# Changing a minibinder against a RimI-like acetylase

The target is the ribosomal protein S18 acetylase RimI-like enzyme.

Target sequence: MKIRPYQASDWARICAIHDAARMEELQAAALPHAFLPLQVAAQREGLFDYRVQVAERDGYLAGFVADDGQELAWLYVDPASRRRGVGKALVAAVQTANPGGLSLELLEGNAAALAFYLTCGFVETGIQGGRMPGNESFAVRVHVLHWAGNTC

Starting minibinder: MKEYGEKINGKRWPEMTPEEQREVDRRIAAMARADLEEYPDPDSIEVRLLKMALRFLDEEEAAAQ

Backbone model:
């Protein structure tokens, strides 16, 4: 499996990945009506303000991640590719690039994602209320997680 | 496209007025309509994704009326 920078030719594939995985994430959080297609969300929320990387597995894109050196802001894995190490590889690439540490937020109710990030070395530091980015009529609660980095 | 997120008068989405936000959505819709002309196969994933985004935006526009 290869982690590489996003290329413009990846756009349709990351839309498909996002739209499938995001719908499942929102259903788990009891917020299915807050869904934005990536075509809309990327512009409203500024996906390309971040460094975007993709995971290629067996000749196809299986996921993507976005960070800004402080926050891991986006992570989506094709539901068909779950439990094959794609998410861990994407998070590891971001951690390797940011040895000083990272923060992230994830929707309350998404127990599978919370368990996953704990296996990646993140710890929960709190829960916060707020508004869904790009779709602010929806109130949300998020787990706030932090990874302390590689201080060696 | 290398521009980070749509901006109007130097503002990001949360800082925009409702009219500025509608202008961003109109620009997204215009880009999606132009992109549809690039894909002649109506059953392609590209076309399905573009149509889903346009449907979302059309429904939001209708609700704002």
């Amino acid at each position: 499996m290869k982690i590489r920078p996003y290329q413009a030719s990846d756009w349709a594939r990351i839309c498909a990945i996002h739209d499938a995985a995001r719908m499942e994430e929102l259903q788990a959080a009891a917020l299915p009506h807050a869904f934005l297609p990536l075509q809309v969300a990327a512009q409203r929320e500024g996906l390309f303000d971040y460094r975007v990387q993709v995971a290629e597995r067996d000749g196809y894109l299986a996921g993507f991640v976005a960070d800004d050196g402080q926050e891991l802001a986006w992570l989506y894995v094709d539901p068909a590719s779950r439990r094959r190490g794609v998410g861990k590889a994407l998070v590891a690439a971001v951690q390797t690039a940011n040895p000083g540490g990272l923060s992230l937020e994830l929707l309350e109710g998404n127990a599978a994602a919370l368990a996953f990030y704990l296996t990646c070395g993140f710890v929960e530091t709190g829960i916060q209320g707020g508004r869904m980015p790009g779709n602010e009529s929806f109130a949300v609660r998020v787990h706030v997680l932090h990874w302390a980095g590689n201080t060696c | 496209m290398k521009e980070y997120g749509e901006k109007i008068n130097g503002k990001r989405w949360p800082e925009m007025t409702p009219e500025e936000q509608r202008e961003v959505d109109r620009r997204i819709a215009a880009m999606a309509r132009a992109d549809l002309e690039e894909y002649p196969d109506p059953d392609s994933i590209e076309v399905r994704l573009l149509k889903m985004a346009l449907r979302f935006l059309d429904e939001e526009e209708a609700a704002a009326q």

The structures and binding effects described here may be plausible, but all are computed rather than measured.

## 1. Glu6 to Tyr, Leu57 to Phe

Predicted affinity for the variant with Glu6 to Tyr and Leu57 to Phe goes down sharply. In the binder's loop, Glu6 only grazes target Gln43, while Tyr6 makes a backbone hydrogen bond to it. On helix 2, Phe57 rests against target Val40, as leucine does. These contacts do not explain the drop. The starting design remains the running best.

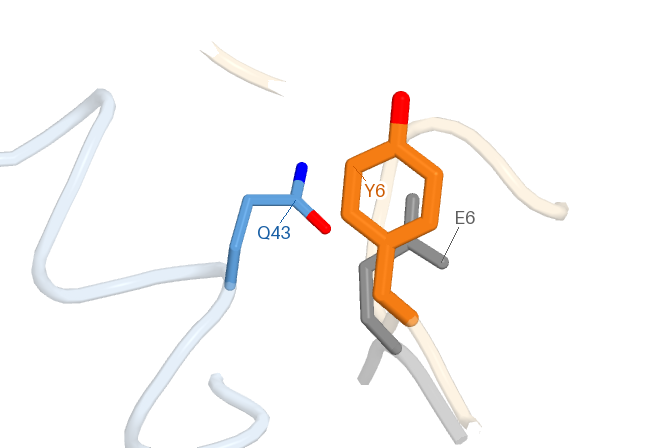
Glu6 to Tyr beside target Gln43, with the old side chain gray, the new one orange and the target blue. Only one of the repeated predictions is pictured each time, with dashes for its possible hydrogen bonds; the text goes by what most predictions agree on, which may be fewer bonds.

## 2. Ile28 to Phe, Met52 to Ile

A check of Ile28 to Phe with Met52 to Ile finds predicted affinity roughly flat. On helix 1, Phe28 keeps isoleucine's contacts with target Val40 and Gln43 and adds Gln39. On helix 2, either residue 52 meets target Pro37. The binder shifts, bringing its Tyr4 against target Trp11, Gln39 and Ala42 and taking its Leu49 off target Ala16. Gains and losses may cancel, and neither change is kept.

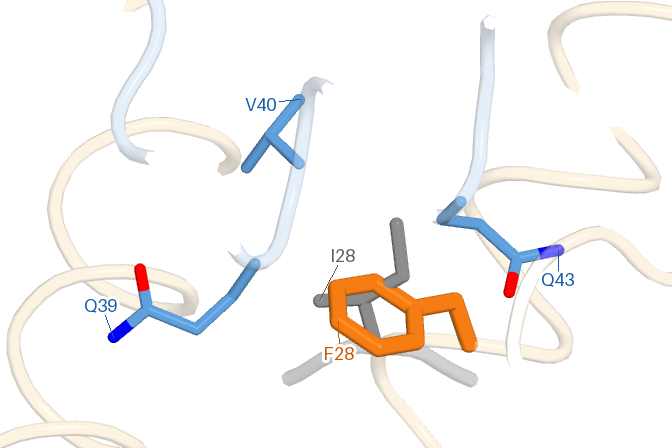
Ile28 to Phe, with target Gln39, Val40 and Gln43.

## 3. Asp25 to Asn, Ala53 to Arg

Here Asp25 to Asn and Ala53 to Arg are examined. Predicted binding is greatly diminished, and both are dropped. In the running best, Asp25 on helix 1 forms a salt bridge with target Arg44, and Ala53 on helix 2 lies against target Gln39. The variant cannot be placed reliably, so lost charge pairing and crowding by arginine are only possible explanations.

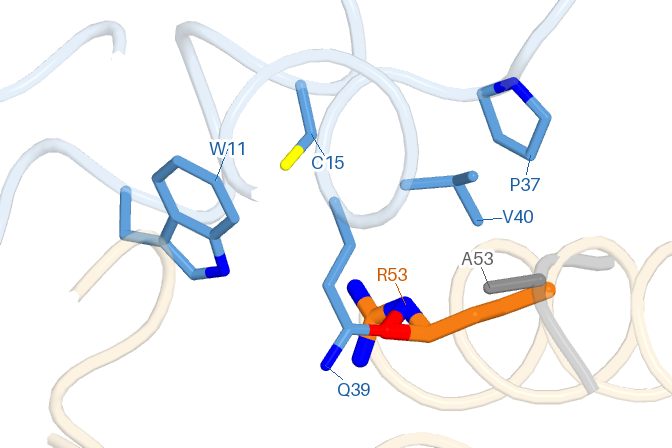
Ala53 to Arg, with target Trp11, Cys15, Pro37, Gln39 and Val40.

## 4. Phe56 to Pro

The binder is altered by Phe56 to Pro, and its modelled grip loosens. Phe56 on helix 2 covers target Leu36, Pro37 and Val40, whereas proline makes no lasting contact. The binder shifts: its Tyr4 and Glu6 gain contacts, but its Trp13 loses a hydrogen bond to target Glu136 and its Leu49 leaves target Cys15 and Ala16. Proline probably uncovers a hydrophobic patch and may distort the helix. Phe56 stays.

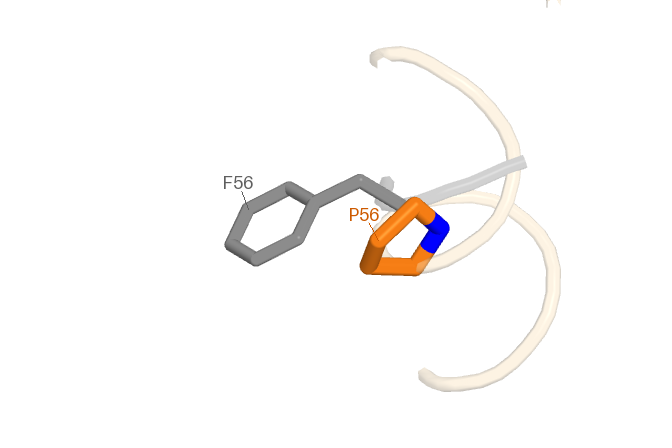
Phe56 to Pro, with the old binder laid onto the new pose and no target residue near enough to draw.

## 5. Ile28 to Thr

Predicted affinity for the Ile28 to Thr variant goes up. Ile28 on helix 1 touches target Val40 and Gln43, while Thr28 touches Gln39 and Gln43, and binder Tyr4 now reaches Gln43 too. A small polar side chain may suit these glutamines better than isoleucine or phenylalanine does. This becomes the running best.

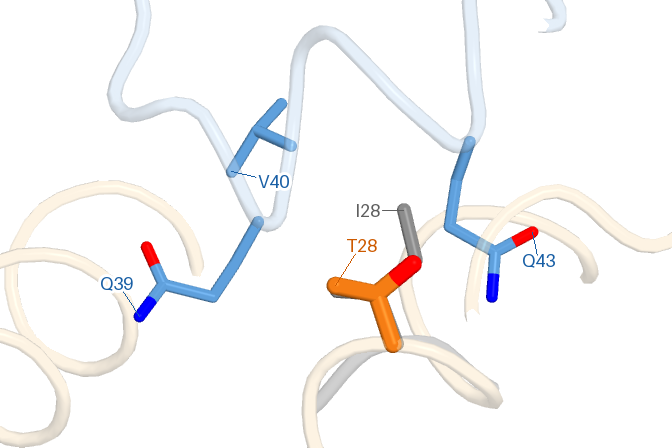
Ile28 to Thr, with target Gln39, Val40 and Gln43.

## 6. Lys7 to Arg, Met31 to Leu

A check of Lys7 to Arg with Met31 to Leu finds predicted affinity higher. Loop residue Lys7 hardly reaches target Asp49, but Arg7 lies against it and forms a salt bridge. On helix 1, either residue 31 only brushes target Gln43. Arginine's longer reach to the carboxylate is a plausible cause, though neither change is tested alone. Both are carried forward.

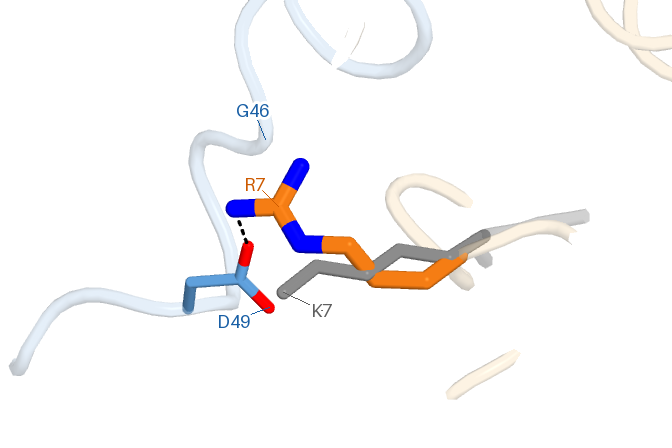
Lys7 to Arg, with target Gly46 and Asp49.

## 7. Gln21 to Arg, Asp35 to Glu

Here Gln21 to Arg and Asp35 to Glu, both on helix 1, are examined. Predicted binding is enhanced. Gln21 has no stable partner, whereas Arg21 forms a salt bridge with target Glu136. Asp35 just grazes target Trp11, while Glu35, a methylene longer, hydrogen-bonds to it. Either interaction or both may help, and both changes join the running best.

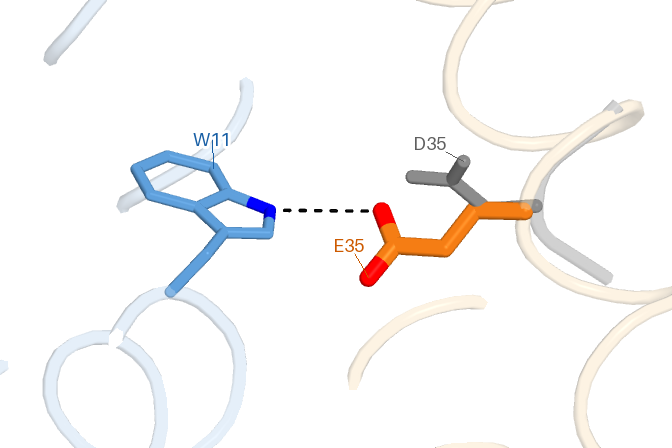
Asp35 to Glu, with target Trp11.

## 8. Ile8 to Leu, Glu35 to Tyr

The binder is altered by Ile8 to Leu and Glu35 to Tyr, and its modelled grip loosens greatly. Loop position 8 has no lasting target contact either way. Tyr35 gives up the hydrogen bond to target Trp11 and finds no replacement. Binder Glu46 gains target Ala12, but binder Thr28 and Leu49 lose target Gln39 and Asp19, respectively. The missing bond may contribute. Neither change is kept.

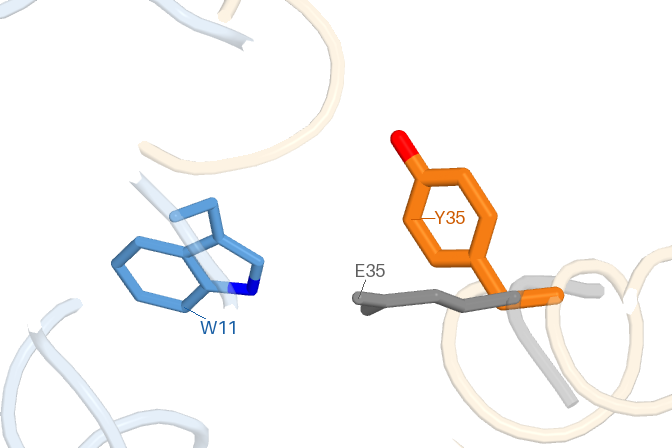
Glu35 to Tyr, with target Trp11.

## 9. Glu35 to Phe, Phe56 to Leu

Predicted affinity for the variant with Glu35 to Phe and Phe56 to Leu goes down steeply. Binder Phe35 touches target Ala12 instead of bonding to Trp11. Leu56 fails to hold target Leu36, Pro37, Val40 and Arg44, which Phe56 spans in the running best, and binder Thr28 and Leu49 also lose contacts. Leucine may be too small here, although the changes' effects cannot be separated. Both are dropped.

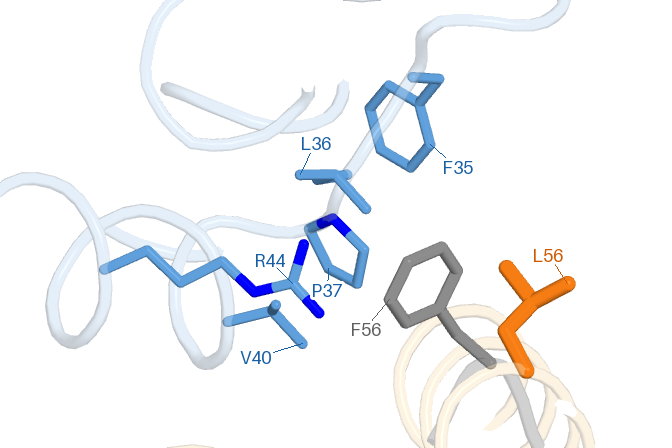
Phe56 to Leu, with target Phe35, Leu36, Pro37, Val40 and Arg44.

## 10. Leu57 to Phe

A check of Leu57 to Phe alone finds predicted affinity far lower. Either side chain meets target Val40, but the variant loses the hydrogen bond from binder Glu35 to target Trp11. The bulkier ring may disturb how the helices sit on the target, which would also fit round 1. Leu57 stays.

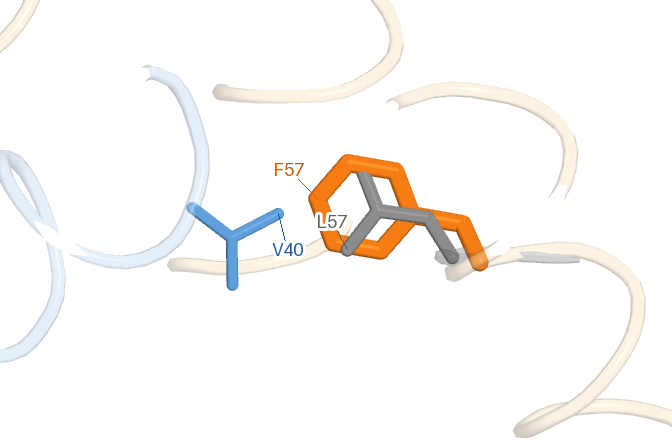
Leu57 to Phe, with target Val40.

## 11. Leu31 to Thr, Glu60 to Asp

Here Leu31 to Thr and Glu60 to Asp are examined. Predicted binding is diminished. Thr31 loses leucine's faint contact with target Gln43, while Asp60 on helix 2 keeps the salt bridge to target Arg44. Binder Met1 gains target Tyr6, but binder Thr28, Glu35 and Leu49 each lose an interaction. Holding the bridge with a shorter side chain may strain the fit, or Thr31 may be responsible. Neither is kept.

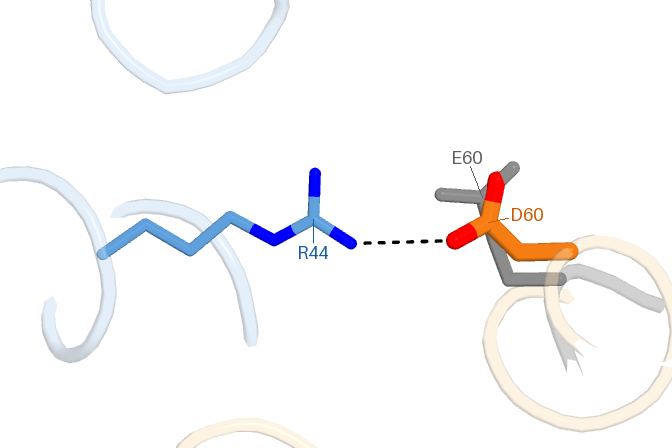
Glu60 to Asp, with target Arg44.

## 12. Leu49 to Arg

The binder is altered by Leu49 to Arg, and its modelled grip loosens. Leu49 on helix 2 nestles against target Cys15, Ala16 and Asp19. Arginine keeps Ala16 and forms a salt bridge with Asp19, but leaves Cys15. The new charge pair apparently does not repay the lost nonpolar packing, so Leu49 stays.

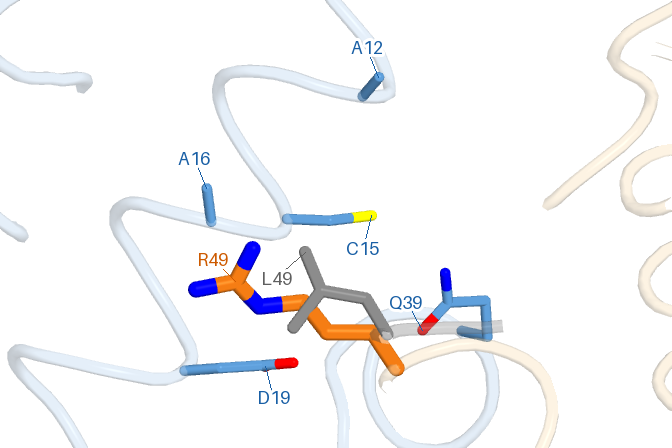
Leu49 to Arg, with target Ala12, Cys15, Ala16, Asp19 and Gln39.

## 13. Arg7 to His, Leu50 to Gln

Predicted affinity for the variant with Arg7 to His and Leu50 to Gln goes down sharply. His7 replaces the salt bridge to target Asp49 with a hydrogen bond. On helix 2, Gln50 keeps leucine's contact with target Gln39 and adds a hydrogen bond, while binder Glu46 gains target Ala12. Lost charge at position 7 or lost hydrophobicity at 50 may outweigh these gains. Both changes are dropped.

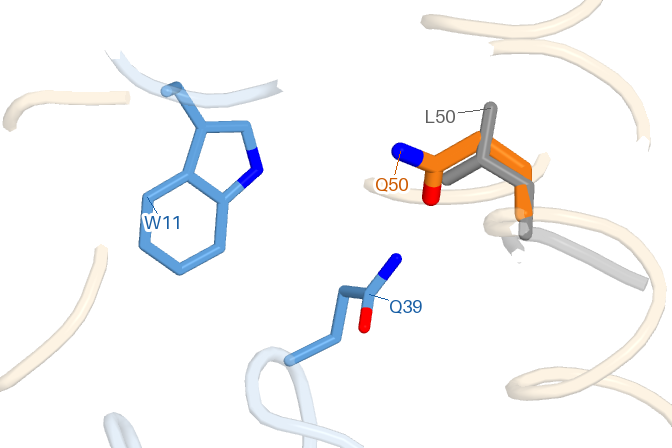
Leu50 to Gln, with target Trp11 and Gln39.

## 14. Tyr4 to Asn, Ala53 to Tyr

A check of Tyr4 to Asn with Ala53 to Tyr finds predicted affinity much lower. In the running best, loop residue Tyr4 has no stable partner, and Ala53 sits against target Pro37 and Gln39. No dependable binding arrangement emerges for the variant. As in round 3, position 53 may lack room for a large residue, but neither round isolates it. The running best stands.

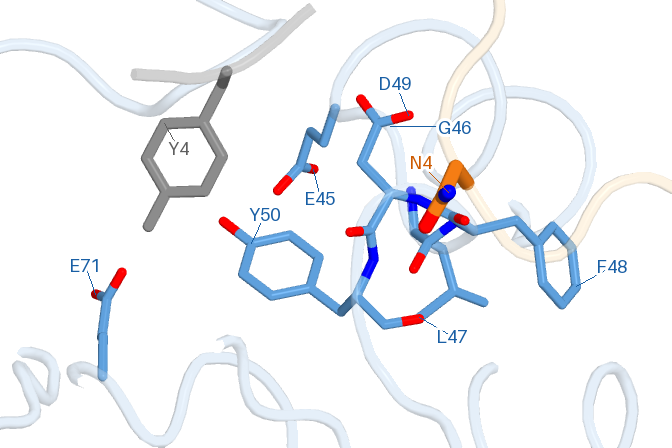
Tyr4 to Asn, with the variant laid onto the earlier pose near target Glu45 through Tyr50 and Glu71.

## 15. Glu3 to Phe, Glu6 to Ile

Here the loop changes Glu3 to Phe and Glu6 to Ile are examined. Predicted binding is diminished. Glu3 has no lasting contact, whereas Phe3 lies against target Trp11, Gln43 and Phe48. Ile6 turns a glancing touch on Gln43 into packing and a hydrogen bond between backbones. Binder Thr28 loses target Gln39, but otherwise the contacts do not explain the decline. Neither change is kept.

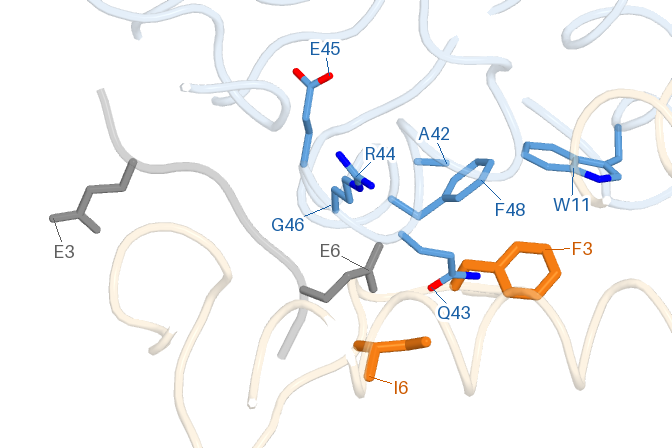
Glu6 to Ile and Glu3 to Phe, with target residues including Trp11, Gln43 and Phe48.

## 16. Leu49 to Tyr

The binder is altered by Leu49 to Tyr, and its modelled grip loosens. Tyrosine retains target Asp19 but loses Cys15 and Ala16. Like arginine, it seems to fit these small residues less well than compact, nonpolar leucine does. The running best is unchanged.

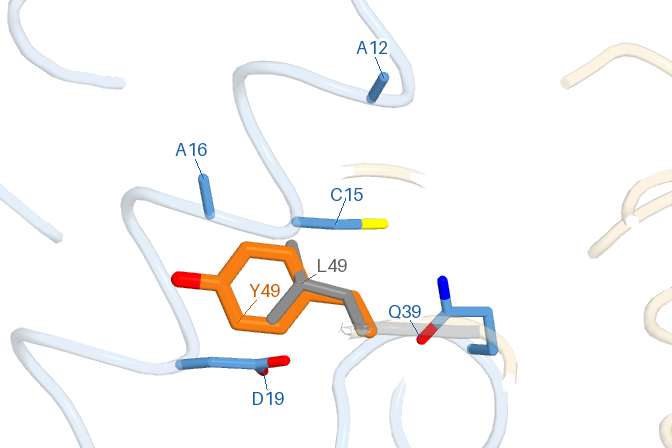
Leu49 to Tyr, with target Ala12, Cys15, Ala16, Asp19 and Gln39.

## 17. Glu35 to Phe, Phe56 to Glu

Predicted affinity for the variant with Glu35 to Phe and Phe56 to Glu goes down greatly. Binder Phe35 touches target Trp11 and Ala12 without the hydrogen bond, and Glu56 loses all of Phe56's contacts. The binder shifts, moving its Leu49 from target Cys15 and Ala16 to target Phe35. A carboxylate probably suits the hydrophobic patch around target Pro37 poorly, though either change may contribute. Both are dropped.

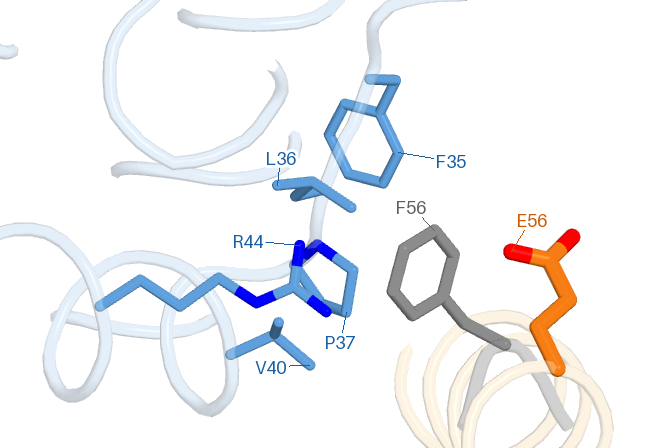
Phe56 to Glu, with target Phe35, Leu36, Pro37, Val40 and Arg44.

## The resulting design

The overall best comes from round 7 and is predicted to bind far better than the start. It carries Lys7 to Arg, Gln21 to Arg, Ile28 to Thr, Met31 to Leu and Asp35 to Glu.

Final sequence: MKEYGERINGKRWPEMTPEERREVDRRTAALARAELEEYPDPDSIEVRLLKMALRFLDEEEAAAQ

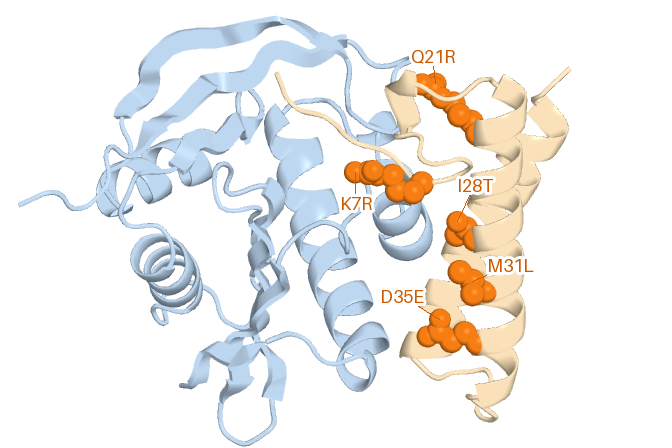
The whole final complex, with the target pale blue, the binder pale orange and the changed side chains as orange spheres.

## What this target wants

The predictions favor a closely fitted nonpolar face on helix 2: aromatic Phe56 over target Leu36, Pro37, Val40 and Arg44, Leu49 against target Cys15, Ala16 and Asp19, Leu50 and small Ala53 by target Gln39, and Leu57 on target Val40.

Around that face they favor complementary charges, with Arg7 and Arg21 facing target Asp49 and Glu136, and Asp25 and Glu60 facing target Arg44. Binder Trp13 and Glu35 hydrogen-bond to target Glu136 and Trp11, respectively, and small, polar Thr28 sits by target Gln39 and Gln43.

Single changes in the binder argue against proline at 56, phenylalanine at 57, and arginine or tyrosine at 49. Paired changes suggest, less firmly, avoiding bulk at 53, aromatics at 35, leucine or glutamate at 56, and loss of charge at 7 or 25. Extra contacts alone are no guarantee of better predicted binding, especially when they displace existing packing.